Nanobody substitutions against a DUF86 domain-containing protein

The target is a DUF86 domain-containing protein from Anaerolineae.

Target sequence: MRSEAQYLIDMVEAADAVARFLDGIERDAFLQDELRQSAVIQKIGVIGEAAGKISPELRGRYPDVSWSKIVGMRNLLVHGYFSIKETIVWTTATQSVPQLRTRISKILVQEFGIKL

Starting nanobody, numbered sequentially along the chain like the target: QVKLQQSGGGLVQPGGSLRLSCAASESISGPYINGWYRQAPGNQRELVATINNGGDTSYADSVKGRFTISRDNAKNTVYLQMNNLEPGDTAVYYCNLIVVWFLKPLAEYWGQGTQVTVSS

The two are predicted to dock like this:
């Protein structure tokens, strides 16, 4: 049985993977790199799946996190305009995902005493 | 709710210039993307340019080198400078704002549109 702490850890690890995939990558190069885009989107999907497994009770303690939007992010990224989709993916991966990583790691400490 | 108020536009001769403005009713904390789109009669709305909160820009091929998107953060306003206008640039121009911050709901806001007409 996968613990609630492990789902939060899965979110942090997927966020760290996104950071590794983009290390040293310029925006224009990313926009032309379908393989890297797909890998980043896949990790965003992992974040969404793990977030969907977090109990309503824990989610309710952290209402500043938009849990439902995190769960749905992959579907939104798939349905956007072609050009704007890639811009959304880039902005999400380079700005939103690192901020989420920071918030989730604090929740891990507060709820489970786990430092990553 | 963020409101986007557009201004600028109008009638201009080919080769002329216009500057469109799009002011947001409030500042947006966290990641966002501003975009300019245009729609000519009988056509689908098409993307013209984007700028994100980090200053990254992109342009449709049809406007590269002629149009420049920019943002004044103090005024919460995004601009589209349009130079060397051609009759094919005639359209209603719309600005939008997409909020991509995970700690806030993902939201999309649109301006009311402004007409640009390029004719001799």
């Amino acid at each position: 049985m996968r613990s609630e702490a492990q789902y939060l850890i899965d979110m942090v690890e997927a966020a760290d993977a996104v950071a590794r995939f983009l290390d040293g990558i310029e925006r224009d190069a990313f926009l032309q790199d379908e393989l890297r885009q797909s890998a980043v989107i896949q990790k965003i999907g992992v974040i969404g799946e793990a977030a969907g497994k977090i109990s309503p009770e824990l989610r309710g303690r952290y209402p500043d996190v938009s849990w439902s939007k995190i769960v749905g992010m992959r579907n939104l990224l798939v349905h956007g305009y072609f050009s704007i989709k890639e811009t959304i993916v880039w902005t999400t991966a380079t700005q939103s995902v690192p901020q989420l990583r920071t918030r989730i790691s604090k929740i891990l400490v507060q709820e489970f005493g786990i430092k990553l | 709710q963020v409101k986007l108020q557009q201004s600028g536009g109008g009638l201009v001769q080919p080769g002329g210039s216009l500057r469109l403005s799009c002011a947001a009713s409030e500042s947006i904390s966290g990641p966002y993307i501003n975009g300019w789109y245009r729609q000519a009669p009988g056509n689908q709305r098409e993307l013209v340019a984007t700028i994100n909160n980090g200053g990254d820009t992109s342009y449709a091929d049809s406007v590269k080198g002629r149009f420049t998107i920019s943002r004044d953060n103090a005024k919460n306003t995004v601009y589209l400078q349009m130079n060397n206008l051609e009759p094919g640039d005639t359209a209603v121009y719309y600005c939008n704002l997409i909020v991509v911050w995970f700690l806030k709901p993902l939201a999309e806001y649109w301006g009311q549109g402004t007409q640009v007409t390029v004719s001799s």

All structures and changes in binding described here are computed, and none has been measured in an experiment.

The first mutant changes the nanobody's Pro31 to Ile in CDR1, and predicted affinity falls. The starting design, which serves as the reference, cannot be placed reliably on the target, and neither can the mutant. Exchanging the rigid ring for a branched side chain therefore has no interpretable effect on contacts.

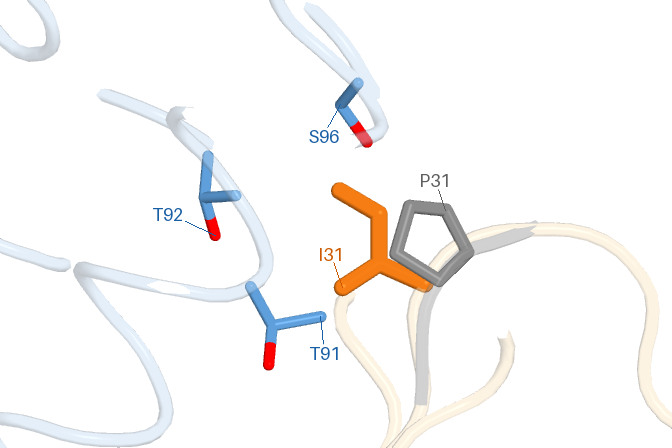
Pro31 to Ile near target Thr91, Thr92 and Ser96, with the old binder laid onto the new pose, the old side chain in gray, the new one in orange and target residues in blue. Dashes in these pictures mark polar contacts in a single prediction; only those that persist from model to model count as bonds in the text.

Ile33 to Met, also in CDR1, lowers predicted affinity. Methionine is still hydrophobic, though longer and more flexible. The binding position remains uncertain, so the loss cannot be traced to a contact.

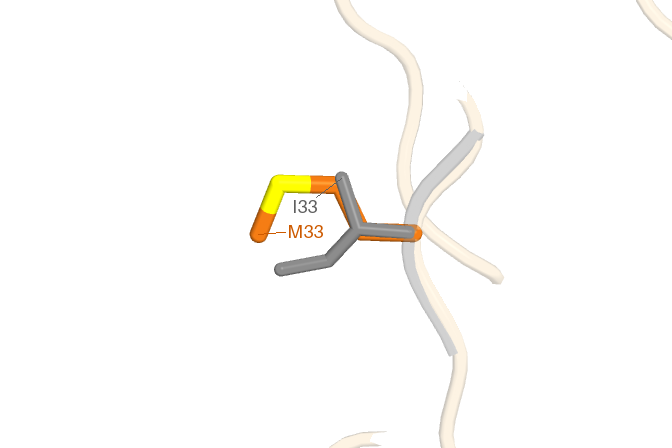
Ile33 to Met, with no target residue close enough to draw.

With Leu103 to Gly in CDR3, predicted affinity drops. Glycine removes a hydrophobic side chain and loosens the backbone. Either could matter, but neither model gives a dependable interface.

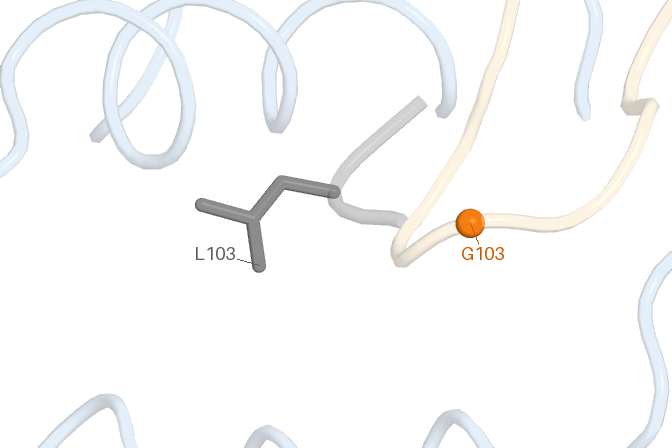
Leu103 to Gly, with no target residue near enough to show.

Next door, Phe102 to Tyr brings a fall in predicted affinity. The ring gains only a hydroxyl, and with the placement unresolved we cannot tell what surrounds it.

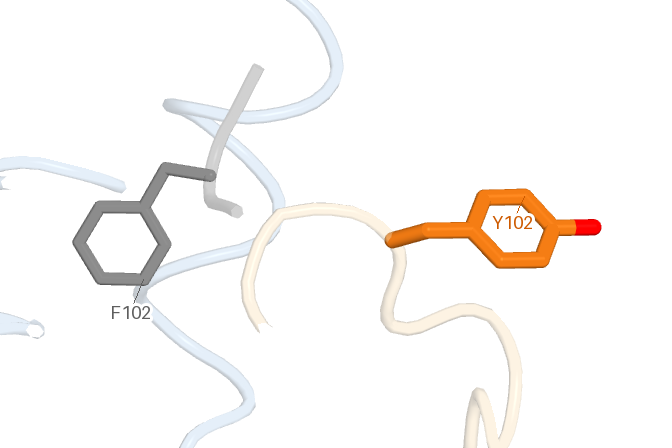
Phe102 to Tyr, with no target residue within drawing distance.

Back in CDR1, Ile33 to Arg lowers predicted affinity. A long, charged side chain replaces a compact hydrophobic one, again without a trustworthy binding mode.

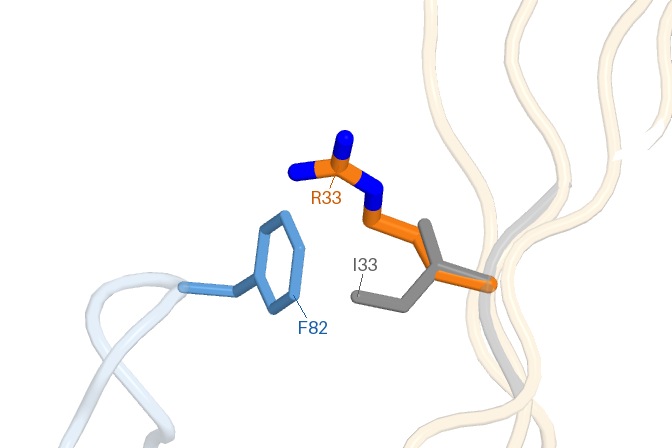
Ile33 to Arg beside target Phe82, with the old binder laid onto the new pose.

Predicted affinity also falls for Ile33 to Ser. A small polar residue thus joins methionine and arginine in doing worse than isoleucine, although these uncertain models do not show why.

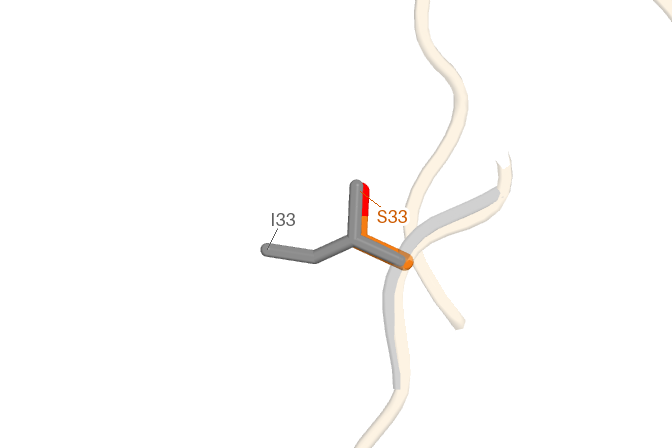
Ile33 to Ser, with no target residue close enough to appear.

In CDR2, Asp56 to Asn reduces predicted affinity. The substitution removes a negative charge while nearly preserving shape, but no reliable contact is available to explain the result.

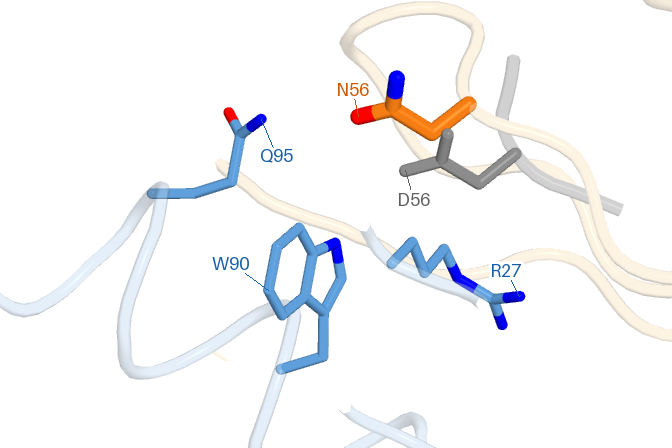
Asp56 to Asn with target Arg27, Trp90 and Gln95.

Asn53 to Gly, in the same loop, leaves predicted affinity about unchanged. Since neither version docks convincingly, this says little about the value of the side chain in a formed interface. The starting design remains the reference.

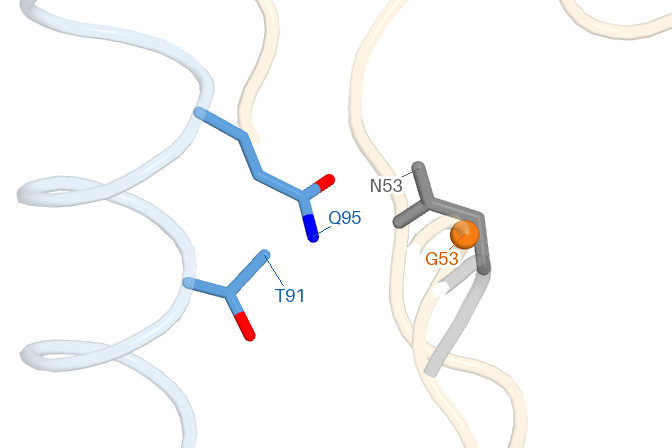
Asn53 to Gly with target Thr91 and Gln95.

The next mutant carries Pro105 to Val in CDR3, and predicted affinity rises sharply. The nanobody now has a credible binding position, with Val105 resting against the target's Tyr81. That hydrophobic contact may help, but it seems modest for so large a change. Removing proline also frees the backbone and restores an amide hydrogen, which plausibly lets the loop present its other residues to the target. This mutant becomes the reference.

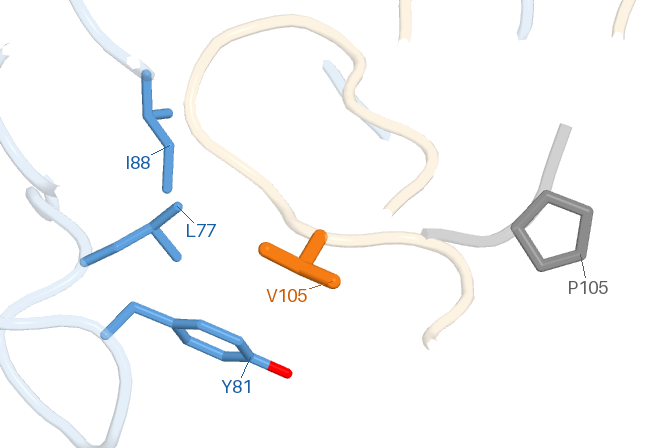
Pro105 to Val near target Leu77, Tyr81 and Ile88, with the old binder laid onto the new pose.

On the Val105 background, Asn53 to Leu makes predicted affinity fall. The asparagine lies against the target's Gln95 and forms a hydrogen bond with it, whereas leucine only grazes that residue. Elsewhere, the nanobody's Lys104 loses contact with target Met73. Leucine is similar in size but has no polar group, so the missing hydrogen bond is a likely cost.

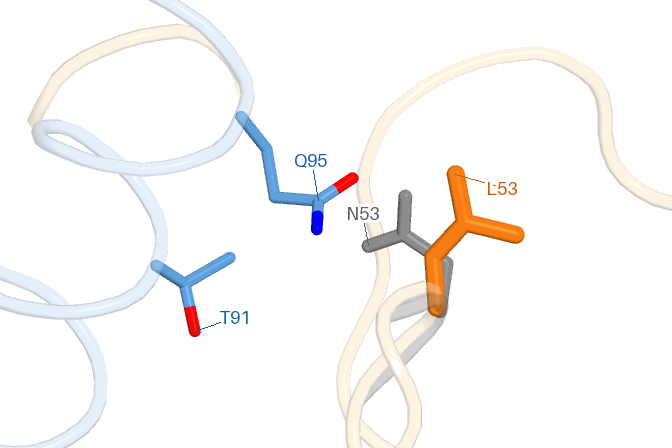
Asn53 to Leu with target Thr91 and Gln95.

Lys104 to Gln in CDR3 has little effect on predicted affinity. Lysine lies along the target's Lys69 and Met73, while glutamine keeps the Met73 contact and forms a hydrogen bond to the backbone of Lys69. The two arrangements appear roughly equivalent, suggesting that the positive charge is dispensable here. The reference keeps its lysine.

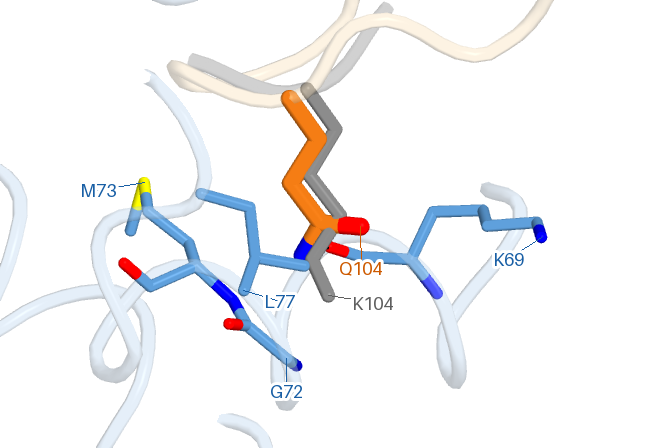
Lys104 to Gln with target Lys69, Gly72, Met73 and Leu77.

With Ile33 to Tyr, predicted affinity falls steeply. In the reference, the isoleucine sits against Thr87, Ile88 and Thr91 on a target helix, where methyl groups offer a small hydrophobic patch. The tyrosine mutant can no longer be placed with confidence. Its ring is probably too bulky for a site that seems to suit a compact, branched side chain.

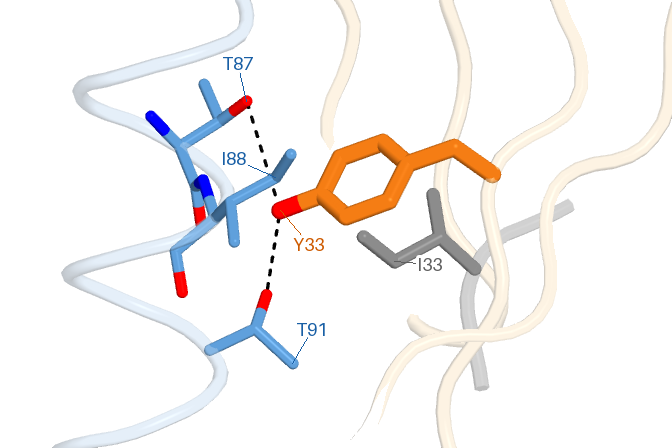
Ile33 to Tyr with target Thr87, Ile88 and Thr91.

Phe102 to Asn causes a large fall in predicted affinity. The phenylalanine occupies a mostly hydrophobic pocket lined by the target's Ile44, Ile47, Ile70, Met73, Thr92, Ser96, Val97 and Leu100, and its backbone forms a hydrogen bond with Ser96. With asparagine, the binding mode becomes uncertain. Burying an amide there would mean giving up water with few polar partners in return, which may also bear on the earlier result with tyrosine's hydroxyl.

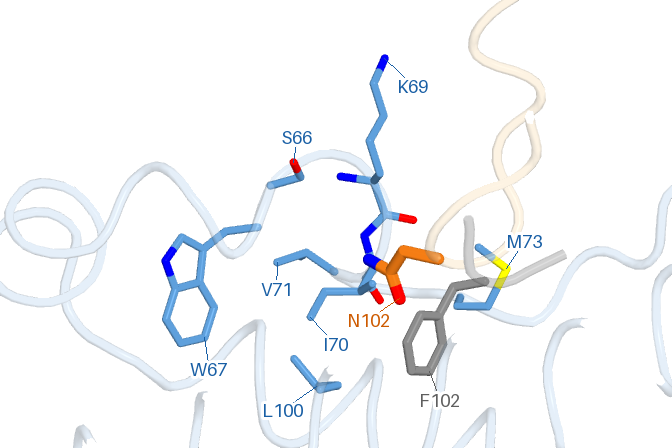
Phe102 to Asn, laid onto the earlier pose, with target residues including Trp67, Ile70, Met73 and Leu100.

For Ser58 to Thr in CDR2, predicted affinity holds about steady. Serine makes only glancing contact with the target's Arg27 and Thr87, and threonine adds an equally light touch on Leu31. The position appears too peripheral for an extra methyl group to matter, and serine stays.

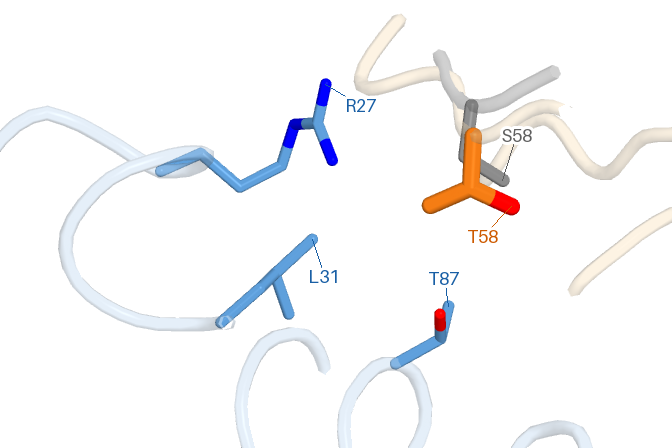
Ser58 to Thr with target Arg27, Leu31 and Thr87.

Ile33 to Arg, now made in the Val105 reference, sends predicted affinity sharply down. Isoleucine's fit against target Thr87, Ile88 and Thr91 gives way to an unreliable placement of the whole nanobody. Arginine's length and charge both seem ill suited to this patch. Together with the tyrosine result, and more tentatively methionine and serine, this suggests that shape and hydrophobicity both matter.

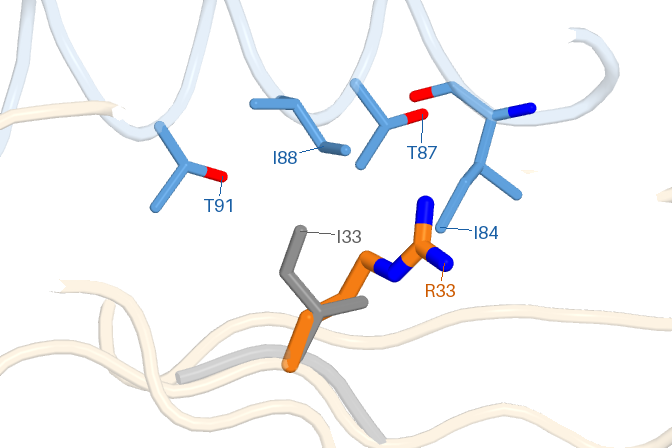
Ile33 to Arg, laid onto the earlier pose, with target Ile84, Thr87, Ile88 and Thr91.

Phe102 to Leu raises predicted affinity. Leucine retains contact with the target's Ile70, Met73, Ser96, Val97 and Leu100, along with the backbone hydrogen bond to Ser96, but no longer reaches Ile44, Ile47 or Thr92. The nanobody's Leu103 and Lys104 also lose contact with target Met73, and its Asn53 lies less snugly against Gln95 while keeping the hydrogen bond. These losses do not explain the gain. Perhaps leucine meets the pocket's need for a nonpolar group with less strain than a rigid ring. The mutant becomes the reference, carrying Leu102 and Val105.

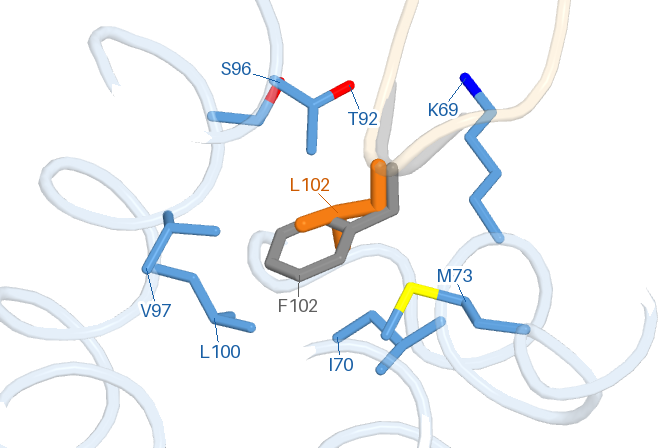
Phe102 to Leu with target Lys69, Ile70, Met73, Thr92, Ser96, Val97 and Leu100.

When Pro31 to Ile is made in this reference, predicted affinity drops a long way. Proline rests against the target's Gln95, whereas isoleucine meets Thr91 and Thr92, and the nanobody shifts. CDR3 gains contacts, with Ile98 reaching target Tyr81, Trp101 reaching Ile70 and Leu102 reaching Ile44. However, the nanobody's Ile33 leaves target Thr87, and its framework residue Leu47 leaves Ser83 and Ile84. Proline may hold CDR1 in a shape that lets these regions engage together, and the new contacts apparently do not compensate.

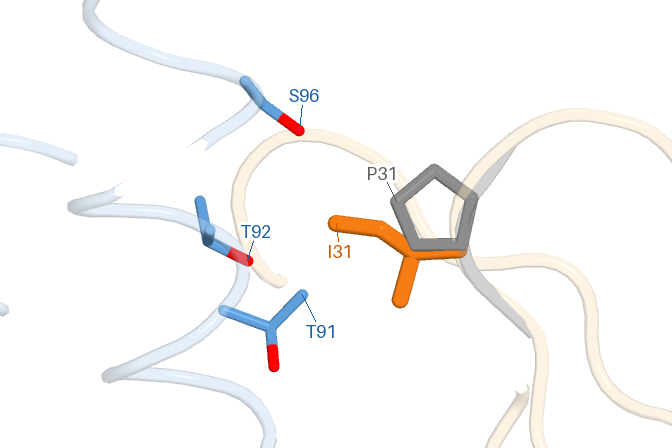
Pro31 to Ile near target Thr91, Thr92 and Ser96, with the old binder laid onto the new pose.

Asn53 to Phe produces a steep fall in predicted affinity. The reference has a hydrogen bond from this residue to the target's Gln95, and the mutant has no dependable binding position. Like leucine, phenylalanine cannot replace that bond, and its greater bulk may account for the larger penalty.

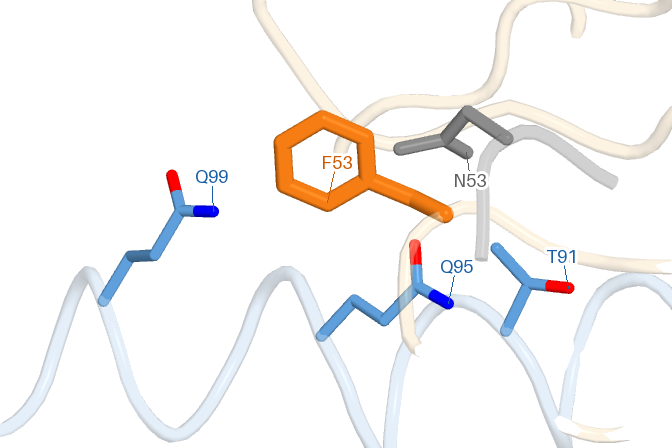
Asn53 to Phe with target Thr91, Gln95 and Gln99.

With Gly54 to Ala in CDR2, predicted affinity rises. Both residues merely brush the target's Gln95, so local contact does not explain the improvement. The differences appear in CDR3, where Lys104 gains hydrogen bonds to the backbone of target Lys69 and Val71, and Leu102 loses contact with Met73. Alanine may stiffen CDR2 and subtly adjust how the nanobody sits, though that link is an inference. The substitution is kept.

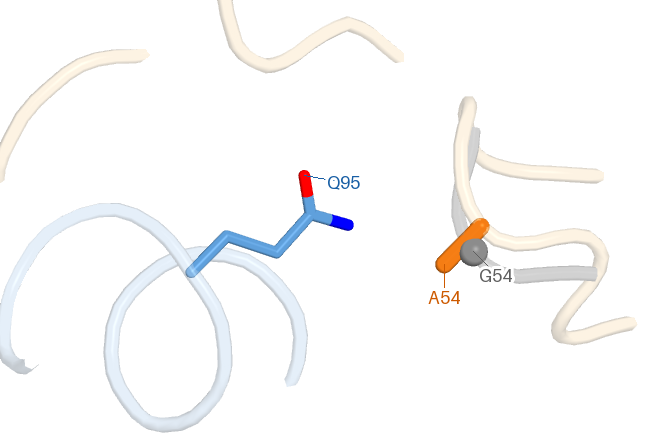
Gly54 to Ala with target Gln95.

The best design overall combines Pro105 to Val, Phe102 to Leu and Gly54 to Ala. Its predicted affinity is far above that of the start, and its interface is modeled with confidence.

Final sequence: QVKLQQSGGGLVQPGGSLRLSCAASESISGPYINGWYRQAPGNQRELVATINNAGDTSYADSVKGRFTISRDNAKNTVYLQMNNLEPGDTAVYYCNLIVVWLLKVLAEYWGQGTQVTVSS

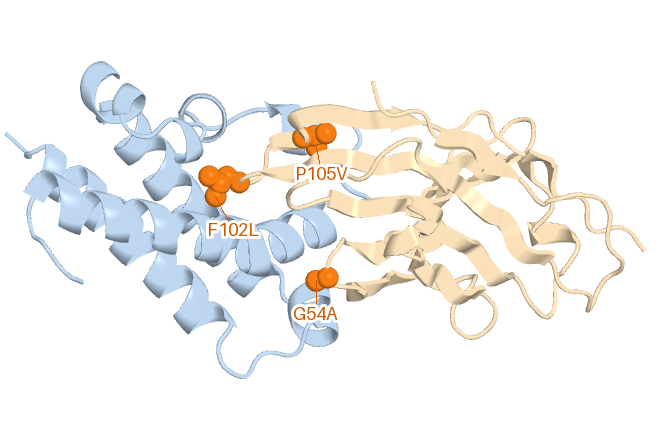
The whole final complex, with the target in pale blue, the binder in pale orange and the side chains that differ from the start as orange spheres.

For this target, the predictions favor a hydrophobic anchor in CDR3. The nanobody's Leu102 sits among target Ile44, Ile70, Val97 and Leu100, and its Leu103 meets Ile41, Ile44, Ile88 and Val89, with their backbones hydrogen bonded to target Ser96 and Thr92, respectively. Leucine is the best residue tried at 102. Nearby, the binder's Trp101 covers target Lys69, Ser96 and Gln99, and its Lys104 binds the target backbone, although glutamine did about as well in an earlier reference. Valine is favored over proline at 105, probably for loop shape, since its Tyr81 contact is not evident in the final model.

Outside CDR3, the models favor the binder's Pro31 against target Gln95, a compact Ile33 against Thr87, Ile88 and Thr91, and framework Leu47 against Ser83 and Ile84. CDR2 supplies polar partners, with hydrogen bonds from Asn53 to target Gln95, Asn52 to Thr91, Asp56 to Trp90 and the Thr57 backbone to Arg27, though Asn52 and Thr57 were never varied. Alanine is preferred to glycine at 54, while serine and threonine serve equally at 58. The predictions argue against polar groups at binder position 102, bulk or charge at 33, hydrophobic replacements at 53, and exchanging the proline at 31 for isoleucine.